The target is RnfABCDGE type electron transport complex subunit B from a Gammaproteobacteria bacterium.

Target sequence: MQPSVARIDEALCVGCARCLPACPVDAIIGSRNFTHTIIHDECVGCGLCLPPCPVDCIAIEPRFPGAPADDEDEGMRRDKLRGLGKTAQRRFRARKVRLAAMGDSAEARVSGAPPATASTPTDDEIEDLIRSLS

Starting antibody Fv (heavy chain, HC, and light chain, LC, each numbered sequentially): VH: QVQLQESGPGLVEPSGTLSLTCAVSGGSLDPYYDWTWVRQTPGTGLEWIGEISIYGIAIYNPSLKSRVTISVDKSKNQFSLKLSSVIAADTAAYYCARLGGDYHLLDYWGQGTLVTVSS VL: DIQMTQSPSSLSASVGDRVSITCRASQNIYYLLNWYQQKPGKAPKLLINAASTLQSGVPSRVSGSGSGTDFTLTISSLQSEDFATYYCQQYNYFPDTFGQGTKVEIK

Predicted structure:
Amino acid sequence: MQPSVARIDEALCVGCARCLPACPVDAIIGSRNFTHTIIHDECVGCGLCLPPCPVDCIAIEPRFPGAPADDEDEGMRRDKLRGLGKTAQRRFRARKVRLAAMGDSAEARVSGAPPATASTPTDDEIEDLIRSLS
Amino acid sequence: QVQLQESGPGLVEPSGTLSLTCAVSGGSLDPYYDWTWVRQTPGTGLEWIGEISIYGIAIYNPSLKSRVTISVDKSKNQFSLKLSSVIAADTAAYYCARLGGDYHLLDYWGQGTLVTVSS
Amino acid sequence: DIQMTQSPSSLSASVGDRVSITCRASQNIYYLLNWYQQKPGKAPKLLINAASTLQSGVPSRVSGSGSGTDFTLTISSLQSEDFATYYCQQYNYFPDTFGQGTKVEIK
């Protein structure tokens, strides 16, 4: 019931970069052969980065400690989730545009454009998750 | 142009150790890429064996992890594969390849070398 | 491990034909799938990454589509150099796994 966030155990991370393409909102920073980290306030808690990890160094955790202390705390948590949802949707869309542009180099500007804008069951599930954060 | 070339014995006795080296030319081992071994058996297709960074950090297919070692020698611009306790099912064409980019691209491959496990 | 199942196992077609090859993953792999072409006696050559992004130097008659579990490689007008075996590869679940291959033969 509580919203989730992913966390990389940086001491165990081997820098393989396998998690990067799996993140739909580009919330992971790192490069091949460097330690990766997840930006807490950009991660939507989808868990898509876990299956590619060869060392199982990524965990899903509750985003907030325990139940809200009072109505004011509940309101602050809701506002944070709304802000996260807006940012995540922007990053999700920007990522789709960037992936399409990778196919638009001079040698790749021919027919057969990638279906990066096509709505798929996976894309719909991610958009639904992002929407549910508000 | 980056080029990769496998070398090593083409025949290995059962229970022995398969040992291959991949020489990289036209570029150097660098931290932006990892260096990969893939094998292909007649009829079963391609199988990812493992990969190694220039820093010596290796990742292996769990199905082979107990028998496989990949290593890198920066001074020779080479990386290598050892597969111990071989059986007939390890008979395959073995390829080395470069793994690059954030999108998991095996973009340059060696020519492949056939290794036969036979008594 | 994720099983990748290709169909058909082989097909015969003529120059100019449109051909399609499918690849099905045993679990949702998002769009984290590559396609390779392999000619006899040669190593595989990367054609497409991320389901649909053509690699530099790949002719535009080659395209990829799909996401989730079902993916298609299409050659819109088959040429003689397209005679080869085609493989898909997923990289969403460790370890990486490949399909069994589809052989495209010219009639």

All structures and binding outcomes here are computational estimates, and none has been measured.

The first variant combines HC G100D + D102G + L106M, and its predicted binding is greatly diminished relative to the starting design. In the starting CDR-H3, Gly100 only grazes target Arg32, while Asp102 and Leu106 make no lasting contact. The variant cannot be placed reliably, and these sparse contacts do not explain the loss. Replacing one glycine and introducing another may alter the loop's shape.

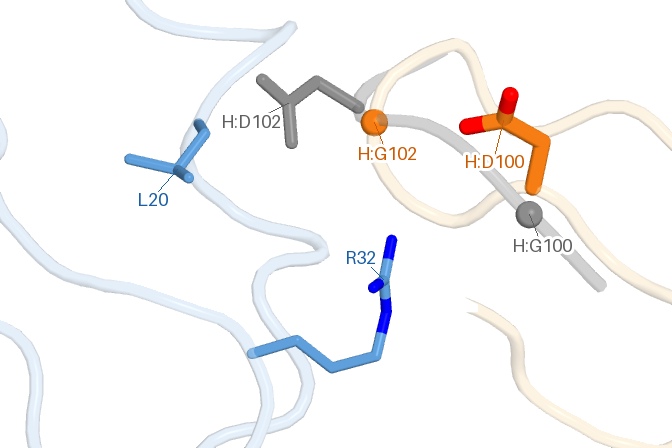
HC D102G and G100D near target Leu20 and Arg32, with old side chains in gray, new ones in orange and target residues in blue. Only one of the repeated predictions is pictured each time, with dashes for its possible hydrogen bonds; only those that persist from model to model count as bonds in the text.

The HC Y32F + Y55P + LC Y91L variant has a looser predicted grip than the starting design. HC Phe32 gains a backbone hydrogen bond to target Arg32, and HC Pro55 still rests against target Asn33. However, LC Leu91 gives up the tyrosine's contact with target Pro21 and only brushes Pro52. The pose shifts and HC Asp34 loses its hydrogen bond to target Asn33, so the losses may outweigh the gain.

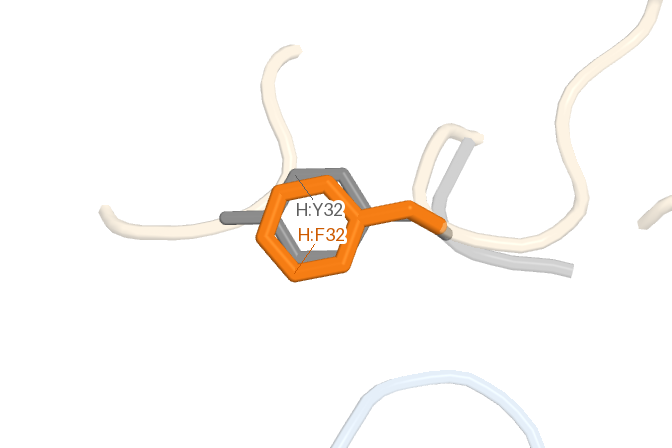
HC Y32F, with no target residue near enough to be drawn.

Following HC E51D + LC Y30D + F94S, the target is expected to be bound far less well than by the starting design. HC Glu51 originally forms a salt bridge with target Arg18. LC Tyr30 lies against target Ala22, Pro24, Thr122 and Ile126, and LC Phe94 against Arg18 and Pro54. No dependable pose emerges, plausibly because small polar residues cannot cover the surface that the two rings did.

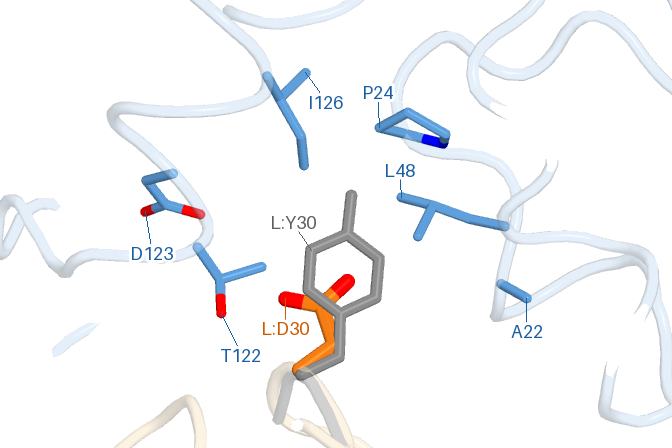
LC Y30D laid onto the earlier pose, with target Ala22, Pro24, Leu48, Thr122, Asp123 and Ile126.

The next change is HC S53N + I59F + LC N92Y, and the modelled hold on the target is tighter. In CDR-H2, Asn53 hydrogen-bonds to target Asn33, which the serine hardly reached. HC Phe59 extends the isoleucine's contact with target Pro54 to Val14 and Cys16. In CDR-L3, Tyr92 turns glancing contacts into close ones with target Ala22, Leu48, Pro51 and Pro52, and hydrogen-bonds to the Leu48 backbone.

The pose shifts, at the cost of packing between HC Asp34 and target Arg32 and between HC Tyr55 and target Asn33. Larger rings on nonpolar patches and a new polar partner probably repay this, though their shares cannot be separated. All three changes are carried forward as the current lead.

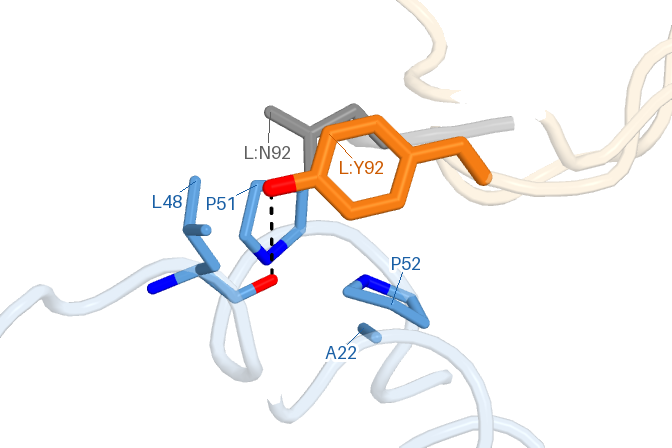
LC N92Y with target Ala22, Leu48, Pro51 and Pro52.

When HC Y32F + LC Y31W + Y92I + Y93S is introduced into the current lead, predicted binding declines sharply. In a shifted pose, LC Trp31 meets target Pro24 and Pro121 but lacks the tyrosine's hydrogen bonds to Arg95 and the Pro21 backbone. LC Ile92 and Ser93 only skim the patch around target Pro51, and HC Phe32 remains peripheral. The light-chain tyrosines seem to offer a pairing of ring and hydroxyl that these replacements cannot match.

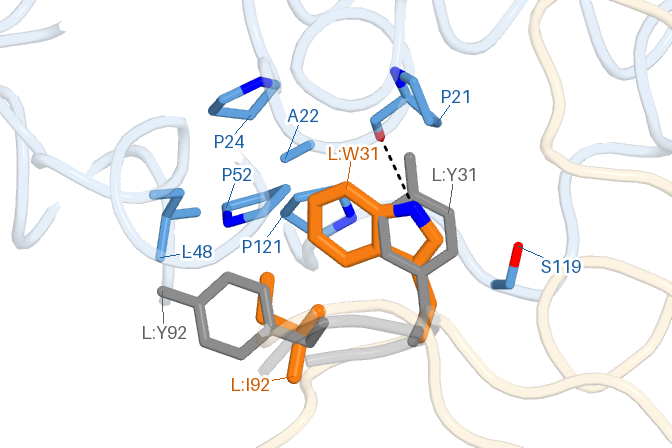
LC Y31W and Y92I, with the old binder laid onto the new pose, near target Pro21, Ala22, Pro24, Leu48, Pro52 and Pro121.

With LC Y30F + Y31I + Y92S + F94Y in place, computed binding is much weaker than for the current lead. LC Phe30 gains contact with target Pro24 and Leu48, and LC Tyr94 retains most of the phenylalanine's contacts. By contrast, LC Ile31 and Ser92 lose the tyrosines' hydrogen bonds and close fit, and the pose moves. Positions 31 and 92 are again the likeliest sources of the loss.

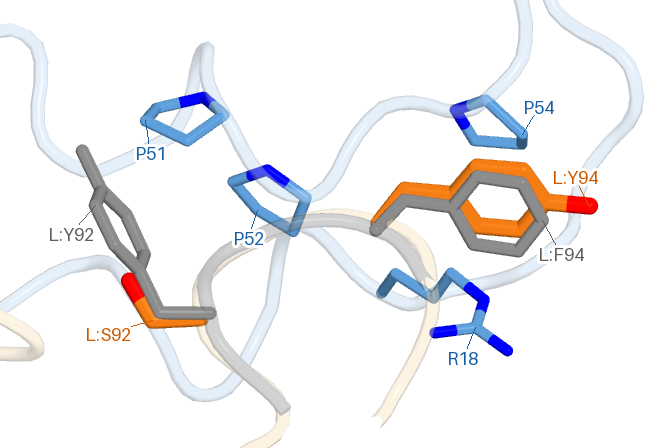
LC F94Y and Y92S, with the old binder laid onto the new pose, near target Arg18, Pro51, Pro52 and Pro54.

Here HC E51D + N53D + Y103D + LC Y31P is examined. Predicted binding is strongly diminished, and the complex has no reliable arrangement. The changes shorten the acid paired with target Arg18, replace the amide bonded to target Asn33 and remove a ring lying loosely near target Arg32 and Met102. LC Pro31 also cannot reproduce the tyrosine's hydrogen bonds and may distort CDR-L1. Any of these could contribute.

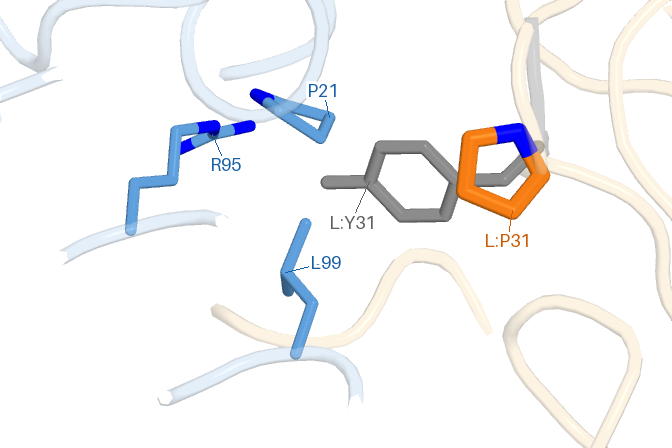
LC Y31P laid onto the earlier pose, with target Pro21, Arg95 and Leu99.

The HC Y55V + G100L + LC Y92N + Y93D variant's modelled grip is far looser than the current lead's, and its position on the target is uncertain. HC Tyr55 has little contact to lose, but HC Gly100 forms a backbone hydrogen bond to target Arg32 that a bulky leucine might disturb. LC Asn92 and Asp93 replace the rings at target Pro51 with smaller polar groups, which probably suit that nonpolar surface poorly.

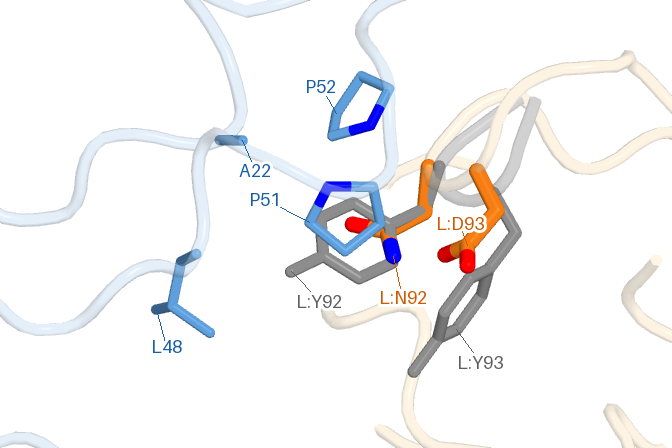
LC Y92N and Y93D laid onto the earlier pose, with target Ala22, Leu48, Pro51 and Pro52.

Following HC N53H + F59G + Y103T + LC S52A, the target is predicted to be bound much less well than by the current lead. No trustworthy pose is obtained. HC Tyr103 and LC Ser52 make only marginal contacts in the lead, so the likelier causes lie in CDR-H2. There, Gly59 removes the ring covering target Val14, Cys16 and Pro54, and His53 may not preserve the hydrogen bond to target Asn33.

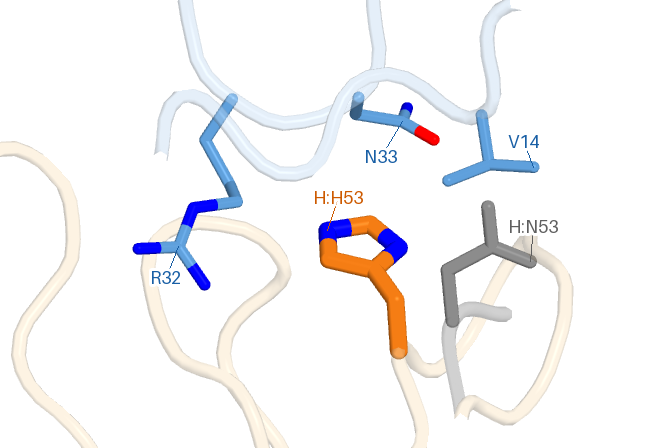
HC N53H with target Val14, Arg32 and Asn33.

For the change HC F59G + LC Y30I + F94H, the expected hold on the target is far looser. HC Gly59 makes no persistent contact. LC His94 keeps the backbone hydrogen bond to target Pro51 and the contact with Pro54, but no longer lies against Arg18 or Pro52. LC Ile30 reaches target Ala22, while the shifted pose breaks the bond between HC Asp34 and target Asn33. Losing both phenylalanines around target Pro54 is a plausible cause.

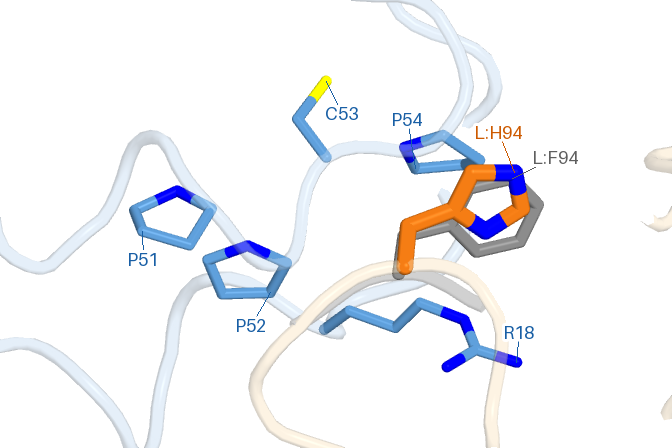
LC F94H with target Arg18, Pro51, Pro52, Cys53 and Pro54.

When HC Y32F + LC S52D + Y92L + D96I is introduced into the current lead, predicted binding falls steeply, with no convincing pose. HC Tyr32 and LC Ser52 sit at the fringe of the lead's interface. LC Ile96, however, cannot keep the aspartate's salt bridge to target Arg18, and LC Leu92 has no hydroxyl for the target Leu48 backbone. Nonpolar side chains appear ill suited to these two roles.

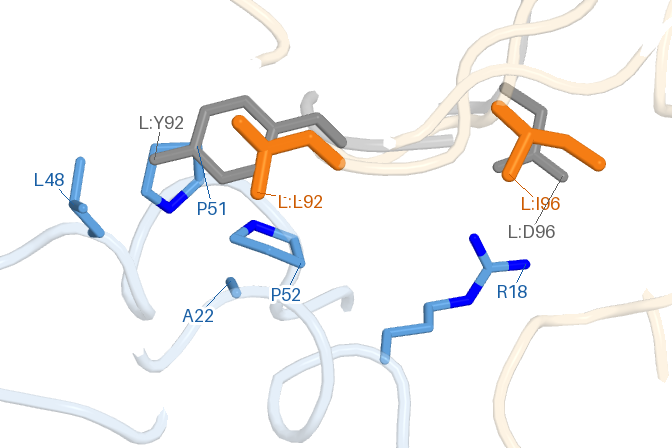
LC Y92L and D96I laid onto the earlier pose, with target Arg18, Ala22, Leu48, Pro51 and Pro52.

With HC Y55K + L99I + H104Q + LC S52T in place, computed binding is stronger than for the current lead. HC Lys55 hydrogen-bonds to the backbone of target Asn33, which the tyrosine only grazed. HC Gln104 keeps the histidine's contact with target Arg18, HC Ile99 draws back from target Arg32, and LC Thr52 stays marginal.

As the pose shifts, HC Asp102 and Tyr103 settle against target Leu20 and Pro21, respectively. HC Asp34 regains its packing with target Arg32, while HC Gly100 loses its bond to that residue. The benefit may come as much from this repositioning as from the lysine. All four changes are carried forward into the current lead.

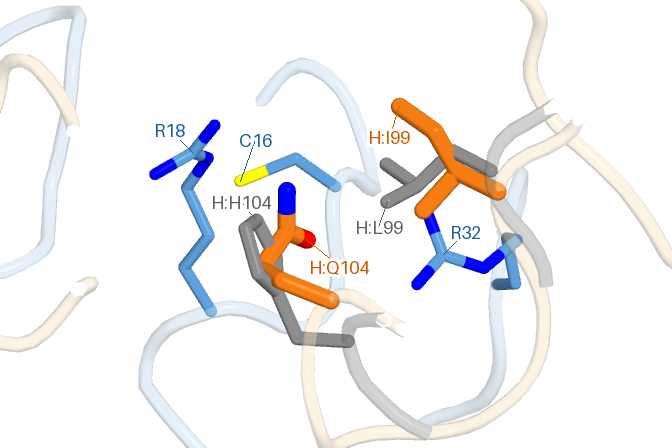
HC H104Q and L99I with target Cys16, Arg18 and Arg32.

Here HC K55Q + I57F + LC T52R + F94I is examined, and predicted binding is diminished. LC Arg52 gains a hydrogen bond to the target Leu99 backbone and contact with Ala100, while HC Phe57 meets target Val14 as the isoleucine did. However, HC Gln55 loses the bond to target Asn33. LC Ile94 still touches target Arg18 and Pro54 but loses the backbone bond to Pro51. The new contacts apparently do not compensate.

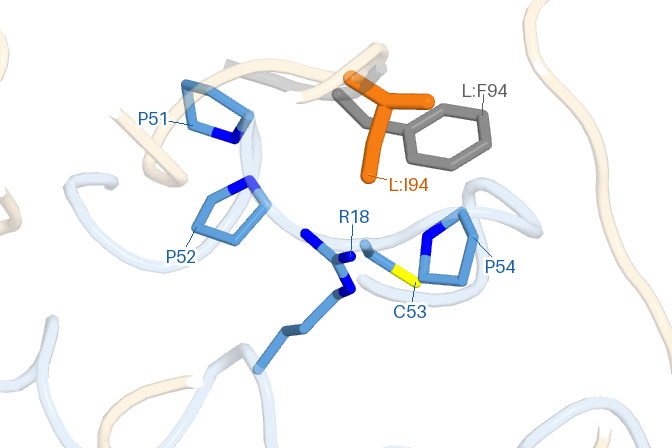
LC F94I with target Arg18, Pro51, Pro52, Cys53 and Pro54.

The HC D34T + E51D + LC Y30D variant has a looser predicted grip than the current lead. HC Asp51 preserves the salt bridge to target Arg18, so the shorter acid can still reach. HC Thr34 hydrogen-bonds to target Arg32 but gives up the salt bridge and the bond to Asn33. LC Asp30 abandons the tyrosine's contacts with target Ala22, Leu48 and Thr122, and nearby LC Asn28 loses its bond to Thr122. The lost charge pair and lost ring are the probable causes.

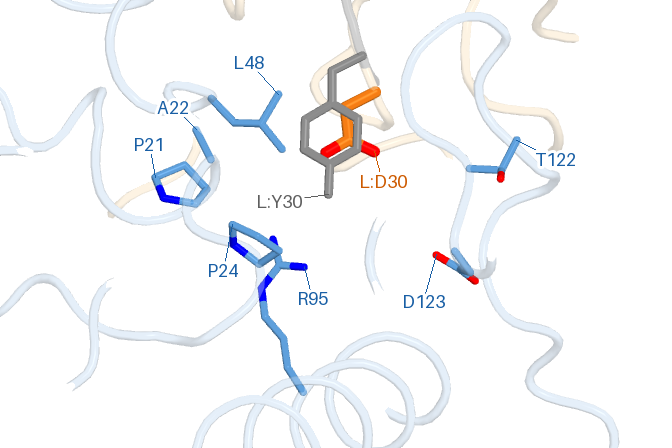
LC Y30D with target Pro21, Ala22, Pro24, Leu48, Arg95, Thr122 and Asp123.

The best design overall carries HC S53N + Y55K + I59F + L99I + H104Q + LC S52T + N92Y. It is predicted to bind far better than the starting design, with a confidently modelled interface.

Final sequence: VH: QVQLQESGPGLVEPSGTLSLTCAVSGGSLDPYYDWTWVRQTPGTGLEWIGEINIKGIAFYNPSLKSRVTISVDKSKNQFSLKLSSVIAADTAAYYCARIGGDYQLLDYWGQGTLVTVSS VL: DIQMTQSPSSLSASVGDRVSITCRASQNIYYLLNWYQQKPGKAPKLLINAATTLQSGVPSRVSGSGSGTDFTLTISSLQSEDFATYYCQQYYYFPDTFGQGTKVEIK

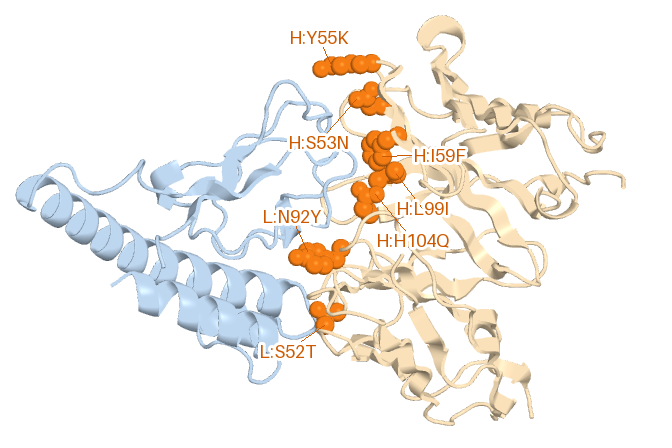
The whole final complex, with the target in pale blue, the binder in pale orange and side chains that differ from the start as orange spheres.

Since no change is tested alone, preferences at single positions are inferences. The predictions favor aromatic cover of the target's proline-rich surface: phenylalanines at HC 59 and LC 94 around target Pro54, and tyrosines at LC 30, 92 and 93 across target Ala22, Leu48, Pro51 and Pro52. Tyrosine seems especially suited to LC 31 and 92, where it both packs and hydrogen-bonds, reaching target Pro21 and Arg95 from the former and Leu48 from the latter.

They also favor acids facing the target's arginines, with HC Glu51 and LC Asp96 at Arg18 and HC Asp34 at Arg32, and hydrogen-bonding partners for target Asn33, such as HC Asn53 and Lys55. They disfavor exchanging the contacting rings for small, charged or aliphatic residues, removing the salt bridges, and possibly adding a side chain at HC Gly100.